Designing a nanobody against a MafI family immunity protein

The target was a MafI family immunity protein from Pseudomonadota, possibly a single domain of it: MENEIQRTIISLIQRFRGRLADELLDDYQSTAEHGEWGVAFENLCEQLFEFDVFPSEQEFQNICELGESMKIDPQKWCFLAPPKS

The starting nanobody, numbered sequentially along its chain, was: QVQLVESGGGLVQAGDSLTLSCAASGRTRSIRAFGWFRQHPGKEREFVASIRWSDDSEYYADSVKGRFTISRDDVKNMVYLQMNSLKPEDTAVYYCAAFMLADSTTGGKLKSYWGQGTQVTVSS

The two are predicted to dock like this:
């Protein structure tokens, strides 16, 4: 049985197909599949920040929940909040 | 290369307000977001609020939403935290943080700078 965190990270990565390069997303997916979930998550967040790809409200909530479940310091994603609509 | 200095902390009563300030100096042009964090005695540092420089997008921890407001002044390179309706559980050292990406030679890794902190104490 796959870990819930692993499935969630991979699902999150796939939501950014078309907005980040496939080569990056494939790398992060592989990283997560090999059990390095925190690394995959942090790399994704850094690339979203690098390329000004702002997650939707739902995507950002998923990022927050995932980071909290892995006990990662919010400094790694807090800057990704979408503009208020 | 970025220095952050917090100020405005102090001892107040429950229900009071305080405004914290964070002055940024040095190579501030690369800063893309600011945040406030706090550390309660004996606990890990926790997130309070953040603001993105490009579009003023704000984000707040649930525990402070509706009571705290982050804002900025780009002319002065200042970031503020307005804290209203303070509670004893808000007692902590408050830290300002600035977020940027490292230069291209490091592959775009996140770089953060932190101030030394300012104490806020809320007595009942």
């Amino acid at each position: 049985m796959e870990n819930e965190i692993q499935r969630t990270i991979i699902s999150l990565i796939q939501r950014f197909r078309g907005r980040l390069a496939d080569e990056l997303l494939d790398d992060y997916q592989s990283t997560a599949e090999h059990g390095e979930w925190g690394v995959a998550f942090e790399n994704l967040c850094e690339q979203l920040f690098e390329f000004d790809v702002f997650p939707s409200e739902q995507e950002f909530q998923n990022i927050c929940e995932l980071g909290e479940s892995m006990k990662i310091d919010p400094q790694k994603w807090c800057f990704l909040a979408p503009p208020k609509s | 290369q970025v220095q952050l200095v917090e100020s405005g902390g102090g001892l107040v009563q429950a229900g009071d307000s305080l405004t914290l300030s964070c002055a940024a100096s040095g190579r501030t042009r690369s800063i893309r977001a600011f945040g406030w964090f706090r550390q309660h005695p004996g606990k890990e540092r926790e997130f309070v609020a953040s603001i993105r420089w490009s579009d003023d997008s704000e984000y707040y921890a649930d525990s402070v939403k509706g009571r705290f407001t982050i804002s900025r002044d780009d002319v002065k390179n200042m970031v503020y935290l307005q804290m209203n309706s303070l509670k004893p559980e808000d007692t902590a050292v408050y830290y300002c943080a600035a977020f940027m990406l490292a230069d291209s030679t490091t592959g775009g890794k996140l770089k953060s700078y932190w101030g030394q902190g300012t104490q806020v104490t809320v007595s009942s």

All structures and binding outcomes here were predicted by computation, and none was measured.

Design 1. Substituting D to Y at position 55, in CDR2, increased predicted affinity. The aspartate had only grazed target F54 and P83, whereas the tyrosine packed against target D52 and F54 and hydrogen-bonded to that D52. Binder R52 also gained a salt bridge to target D52. An aromatic ring with a hydroxyl probably suited this partly oily, partly acidic loop better than another acid did. This design became the baseline.

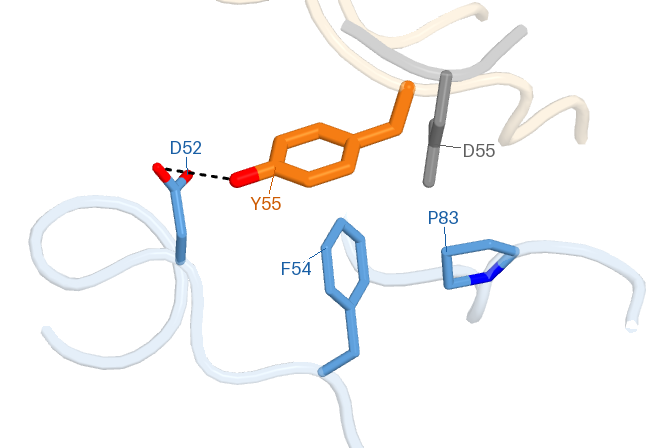
D to Y at position 55 with target D52, F54 and P83, showing the old side chain in gray, the new one in orange and target residues in blue. These views use one predicted model apiece and draw its polar contacts as dashes; the discussion ignores those that don't recur across predictions.

Design 2. With R to L at position 32, in CDR1, the nanobody was far less likely to bind, by the model. The arginine had packed against target F49 and E50, hydrogen-bonded to their backbone and formed a salt bridge with target D52. Leucine can supply neither the charge nor side-chain hydrogen bonds, which may be why no reliable complex emerged. The baseline kept R32.

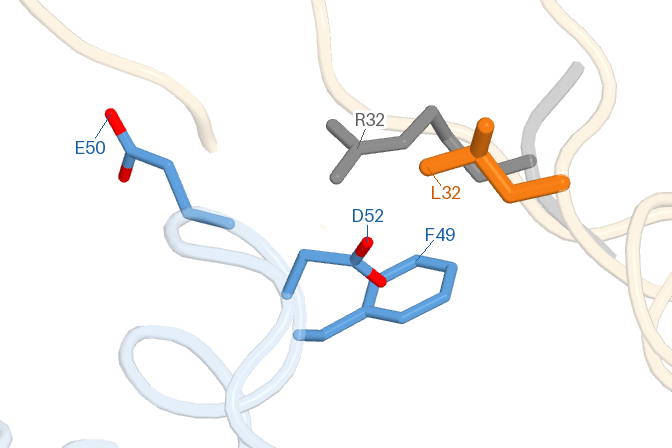
R to L at position 32, with target F49, E50 and D52.

Design 3. The substitution G to F at position 107, in CDR3, left predicted affinity essentially unchanged. The glycine had just brushed target Q47, and the phenylalanine found no lasting contact. A large hydrophobic group apparently added little without a surface to lie against, and it was not retained.

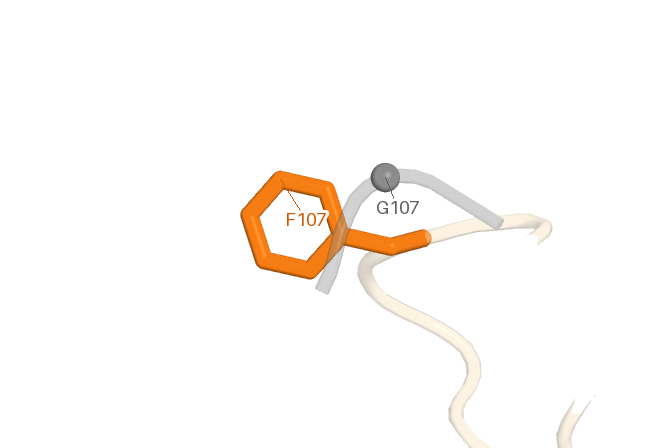
G to F at position 107, with no target residue near enough to be drawn.

Design 4. Predicted affinity fell sharply with R to Y at position 52, in CDR2. The arginine had lain against target F49 and F54, paired with target D52 and hydrogen-bonded to the backbone of target F79. With tyrosine, the model could not place the nanobody confidently. A rigid, neutral ring presumably could not replace a flexible chain ending in a positive charge, so R52 stayed.

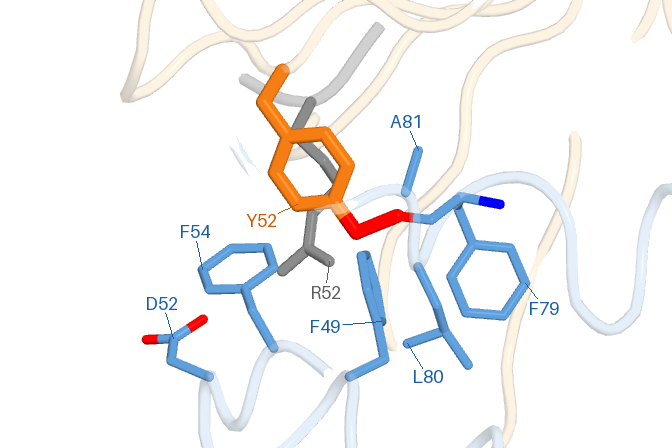
R to Y at position 52, with target F49, D52, F54, F79, L80 and A81.

Design 5. Changing R to I at position 52 made predicted affinity much lower. Again there was no dependable binding arrangement. Isoleucine is hydrophobic, but it is short and cannot form arginine's salt bridge or hydrogen bond. Together with the tyrosine result, this suggested that the site needed reach and charge as well as packing. The baseline stood.

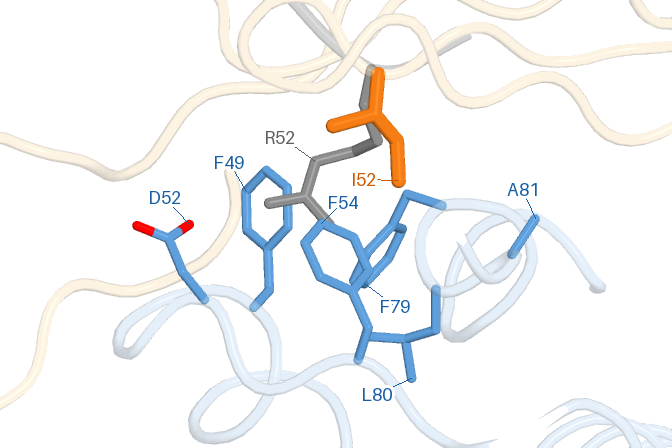
R to I at position 52, with target F49, D52, F54, F79, L80 and A81.

Design 6. With F to L at position 99, in CDR3, the design was about as likely to bind, by the model. Phenylalanine had packed against target F49 and Q75, while leucine touched F49 and F79. Binder A33 and S50 also gained contact with target F79 as binder L110 lost it. The hydrophobic packing seemed to have been redistributed with no net benefit, and F99 was kept.

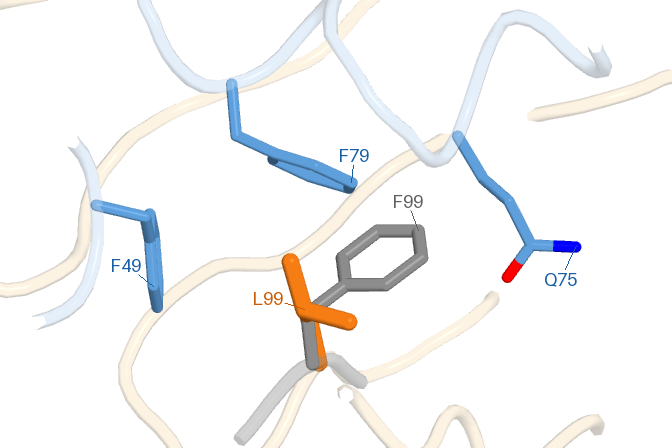
F to L at position 99, with target F49, Q75 and F79.

Design 7. Substituting R to W at position 32 greatly decreased predicted affinity. No trustworthy complex was obtained, so tryptophan's contacts could not be assessed. Its ring can donate a hydrogen bond, but it is bulky and neutral, and probably could not reproduce arginine's hold on target D52 and the nearby backbone. The substitution was dropped.

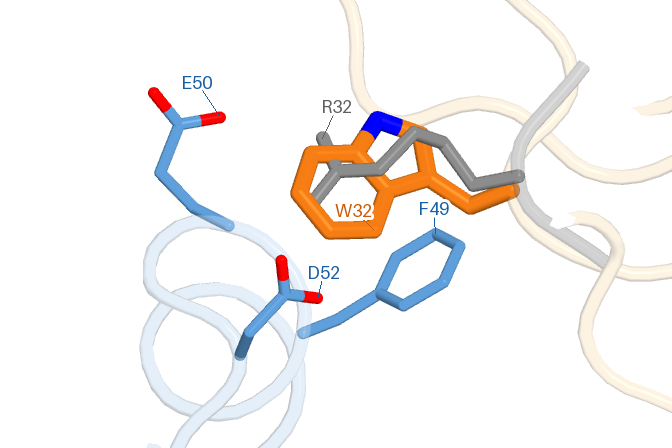
R to W at position 32, with the variant overlaid on the earlier design's pose beside target F49, E50 and D52.

Design 8. Predicted affinity was far lower with R to Y at position 32. The nanobody's placement was again uncertain. Leucine, tryptophan and tyrosine differ in shape but all lack a positive charge, pointing to the salt bridge with target D52 as a likely requirement. The baseline did not change.

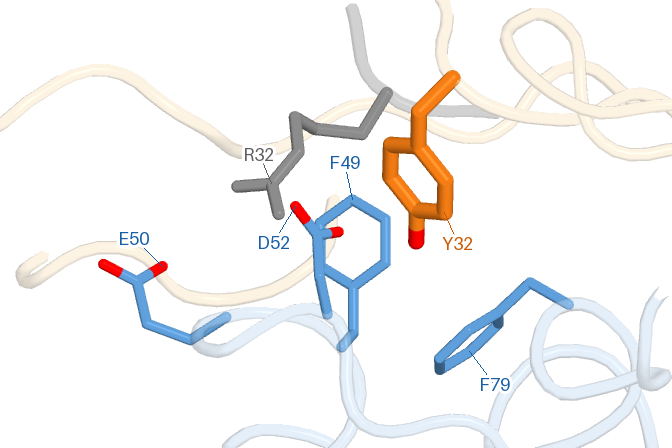
R to Y at position 32, with target F49, E50, D52 and F79.

Design 9. The substitution D to P at position 56, in CDR2, made binding less likely, by the model. Aspartate had lightly touched target P83 and K84, and proline only skimmed P83. Binder S57 gained a hydrogen bond to the backbone of target P82, but binder Y55 lost its bond to target D52. Proline restricts the backbone and may have shifted this neighbor out of place. D56 remained.

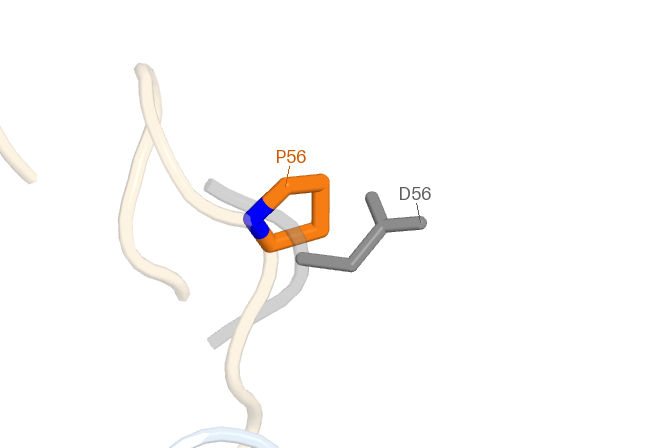
D to P at position 56, where no target residue lies close enough to be drawn.

Design 10. Predicted affinity increased with G to R at position 108, in CDR3. Glycine had made only marginal contact with target E46, whereas arginine formed a salt bridge with target E50. The adjacent binder K109 gained one with E46. These glutamates lie a turn apart on a target helix, so neighboring positive side chains plausibly matched that acidic face. This design, carrying Y55 and R108, became the baseline.

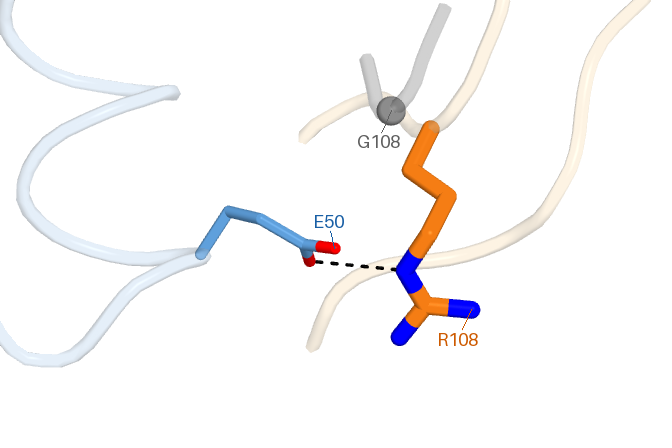
G to R at position 108, with target E50.

Design 11. Changing N for L, that is, L to N at position 110 in CDR3, lowered predicted affinity. Leucine had nestled among target E46, F49, K76 and F79. The asparagine packed only against F49, although its backbone hydrogen-bonded to E46. A polar amide was probably a poor filler for a site lined by aromatic rings and the hydrocarbon stems of charged residues. L110 was kept.

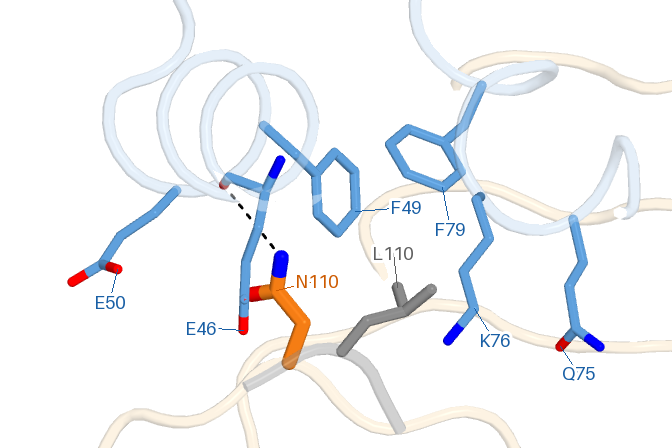
L to N at position 110, with target E46, F49, E50, Q75, K76 and F79.

Design 12. Predicted affinity held roughly steady with L to F at position 110. Phenylalanine preserved leucine's contacts and also reached target Q75, while binder K109 lost its salt bridge to target E46. The site evidently had room for a larger nonpolar group, but the extra contact brought no clear gain, and the baseline stayed.

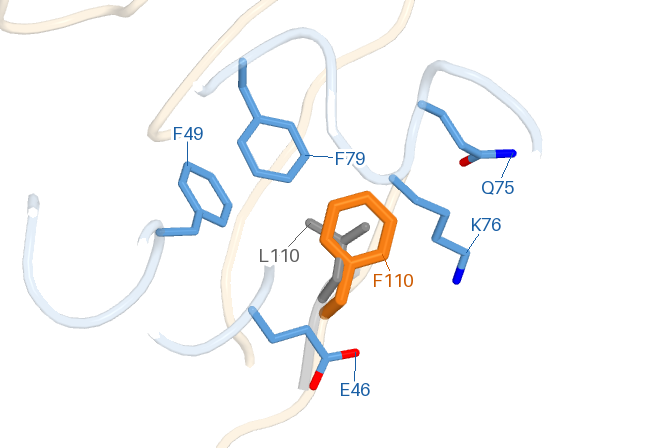
L to F at position 110, with target E46, F49, Q75, K76 and F79.

Design 13. With L to Y at position 110, the nanobody was less likely to bind, by the model. Tyrosine hydrogen-bonded to the backbone of target Q75 and still packed against E46, K76 and F79, but no longer against F49. The K109 salt bridge vanished too, though it had also done so with phenylalanine. The added hydroxyl was therefore the likelier cause, perhaps drawing the ring away from target F49. The substitution was set aside.

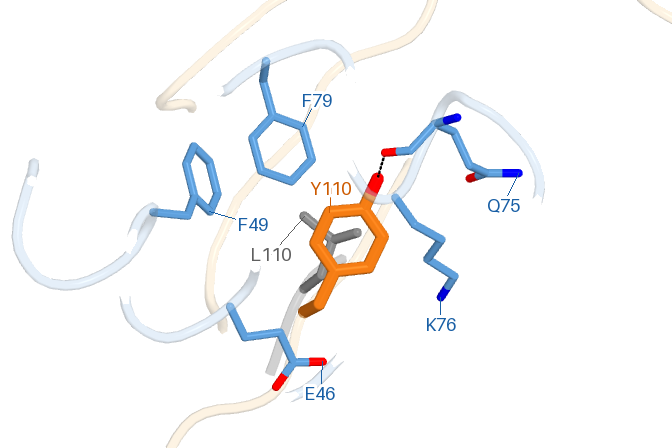
L to Y at position 110, with target E46, F49, Q75, K76 and F79.

Design 14. Substituting L to R at position 110 decreased predicted affinity steeply. Arginine gained a salt bridge with target E46 and a hydrogen bond to the backbone of target K76, but it lost contact with F79 and sat near K76's positive charge. Binder F99 also lost its packing on target F49 and C78. Repulsion and disturbed packing probably outweighed the new bonds, and leucine was retained.

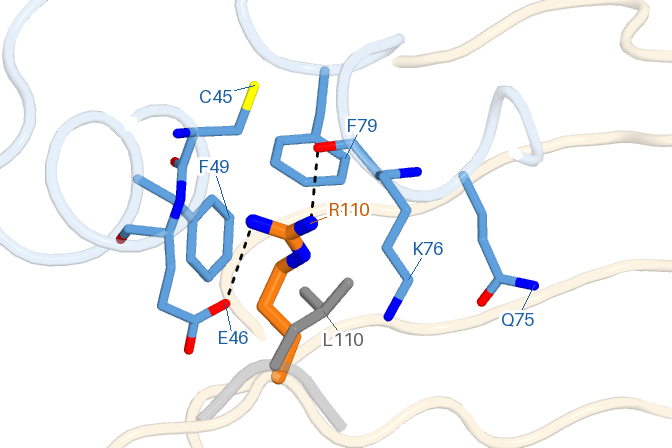
L to R at position 110, with target C45, E46, F49, Q75, K76 and F79.

Design 15. The substitution L to V at position 110 made little difference to predicted affinity. The shorter valine gave up target K76 but kept E46, F49 and F79. Valine, leucine and phenylalanine all touched both target rings, whereas each polar replacement lost one, suggesting that nonpolar character mattered more than size. The baseline continued with L110.

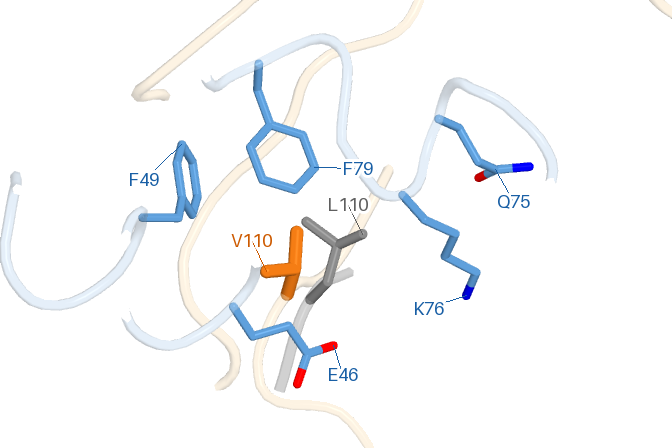
L to V at position 110, with target E46, F49, Q75, K76 and F79.

Design 16. Binding became much less likely, by the model, with S to D at position 50, in CDR2. Serine had sat against target C78 and hydrogen-bonded to its backbone. With aspartate, no convincing complex formed. A carboxylate normally cannot donate a hydrogen bond and is costly to bury, either of which could explain the result. S50 stayed.

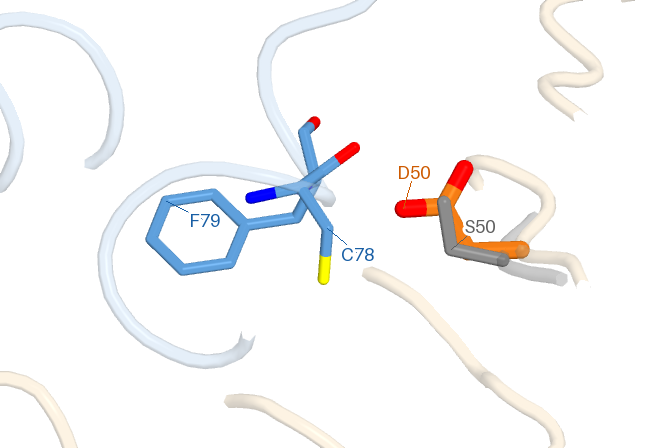
S to D at position 50, with target C78 and F79.

Design 17. Predicted affinity was much higher with R to K at position 32. Lysine kept the hydrogen bonds to the backbone of target F49 and E50, the packing on F49 and the salt bridge with target D52. It gave up the packing and salt bridge that arginine by then made with E50. The retained charge was consistent with the earlier results here, but the contacts did not explain why lysine did so much better. This design became the baseline.

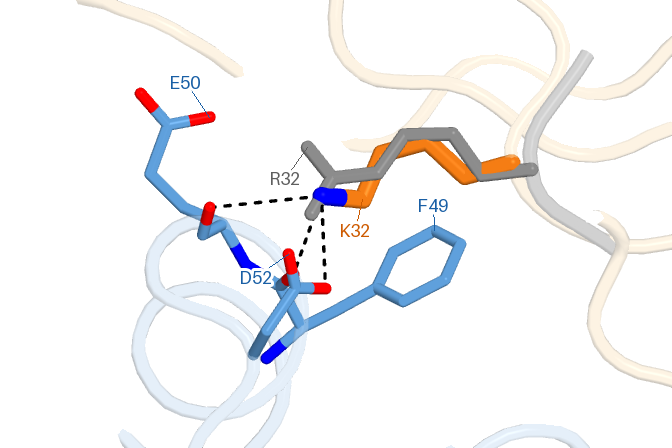
R to K at position 32, with target F49, E50 and D52.

Design 18. Changing L to F at position 101, in CDR3, decreased predicted affinity. Phenylalanine kept leucine's contacts with target F49 and E50 and added E46. However, binder F99 lost target C78, binder L110 lost target K76, and binder K109 lost its salt bridge to E46. The larger ring may have crowded the rest of CDR3, and it was not adopted.

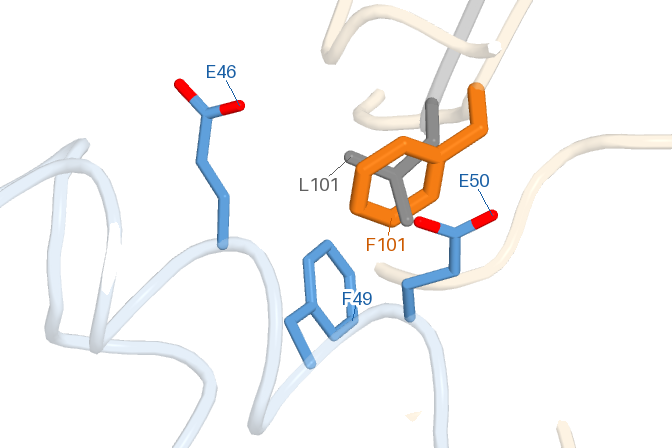
L to F at position 101, with target E46, F49 and E50.

Design 17 was the best overall, combining D to Y at position 55, G to R at position 108 and R to K at position 32. Its modelled interface was confident, and its predicted affinity was far higher than the starting nanobody's.

Its sequence was: QVQLVESGGGLVQAGDSLTLSCAASGRTRSIKAFGWFRQHPGKEREFVASIRWSYDSEYYADSVKGRFTISRDDVKNMVYLQMNSLKPEDTAVYYCAAFMLADSTTGRKLKSYWGQGTQVTVSS

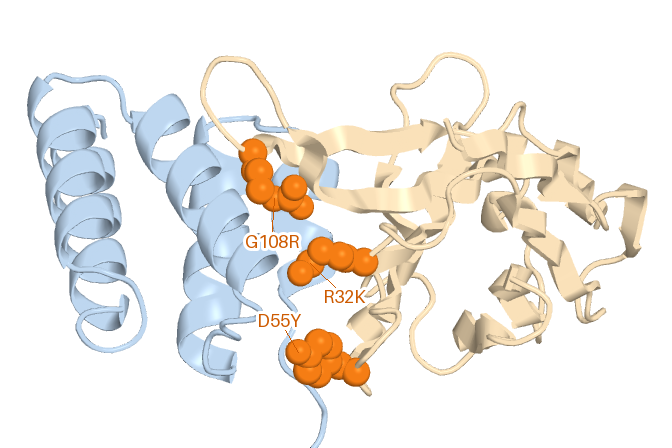
The whole final complex, with the target in pale blue, the binder in pale orange and side chains that differ from the start as orange spheres.

For this target, the predictions favored positive charges facing its acidic residues: lysine at binder position 32 and arginine at 52 beside target D52, and arginine at 108 beside target E50. They favored tyrosine at binder position 55, against target D52 and F54, and the small, neutral serine at 50, against target C78. Around target F49 and F79 they favored nonpolar packing, with phenylalanine or leucine at binder position 99, leucine at 101, and leucine, valine or phenylalanine at 110. Binder F37, F47, Y59 and W114 added aromatic contacts but were never varied. The predictions argued against neutral replacements at binder positions 32 and 52, aspartate at 50, proline at 56, a larger ring at 101, and polar or charged side chains at 110.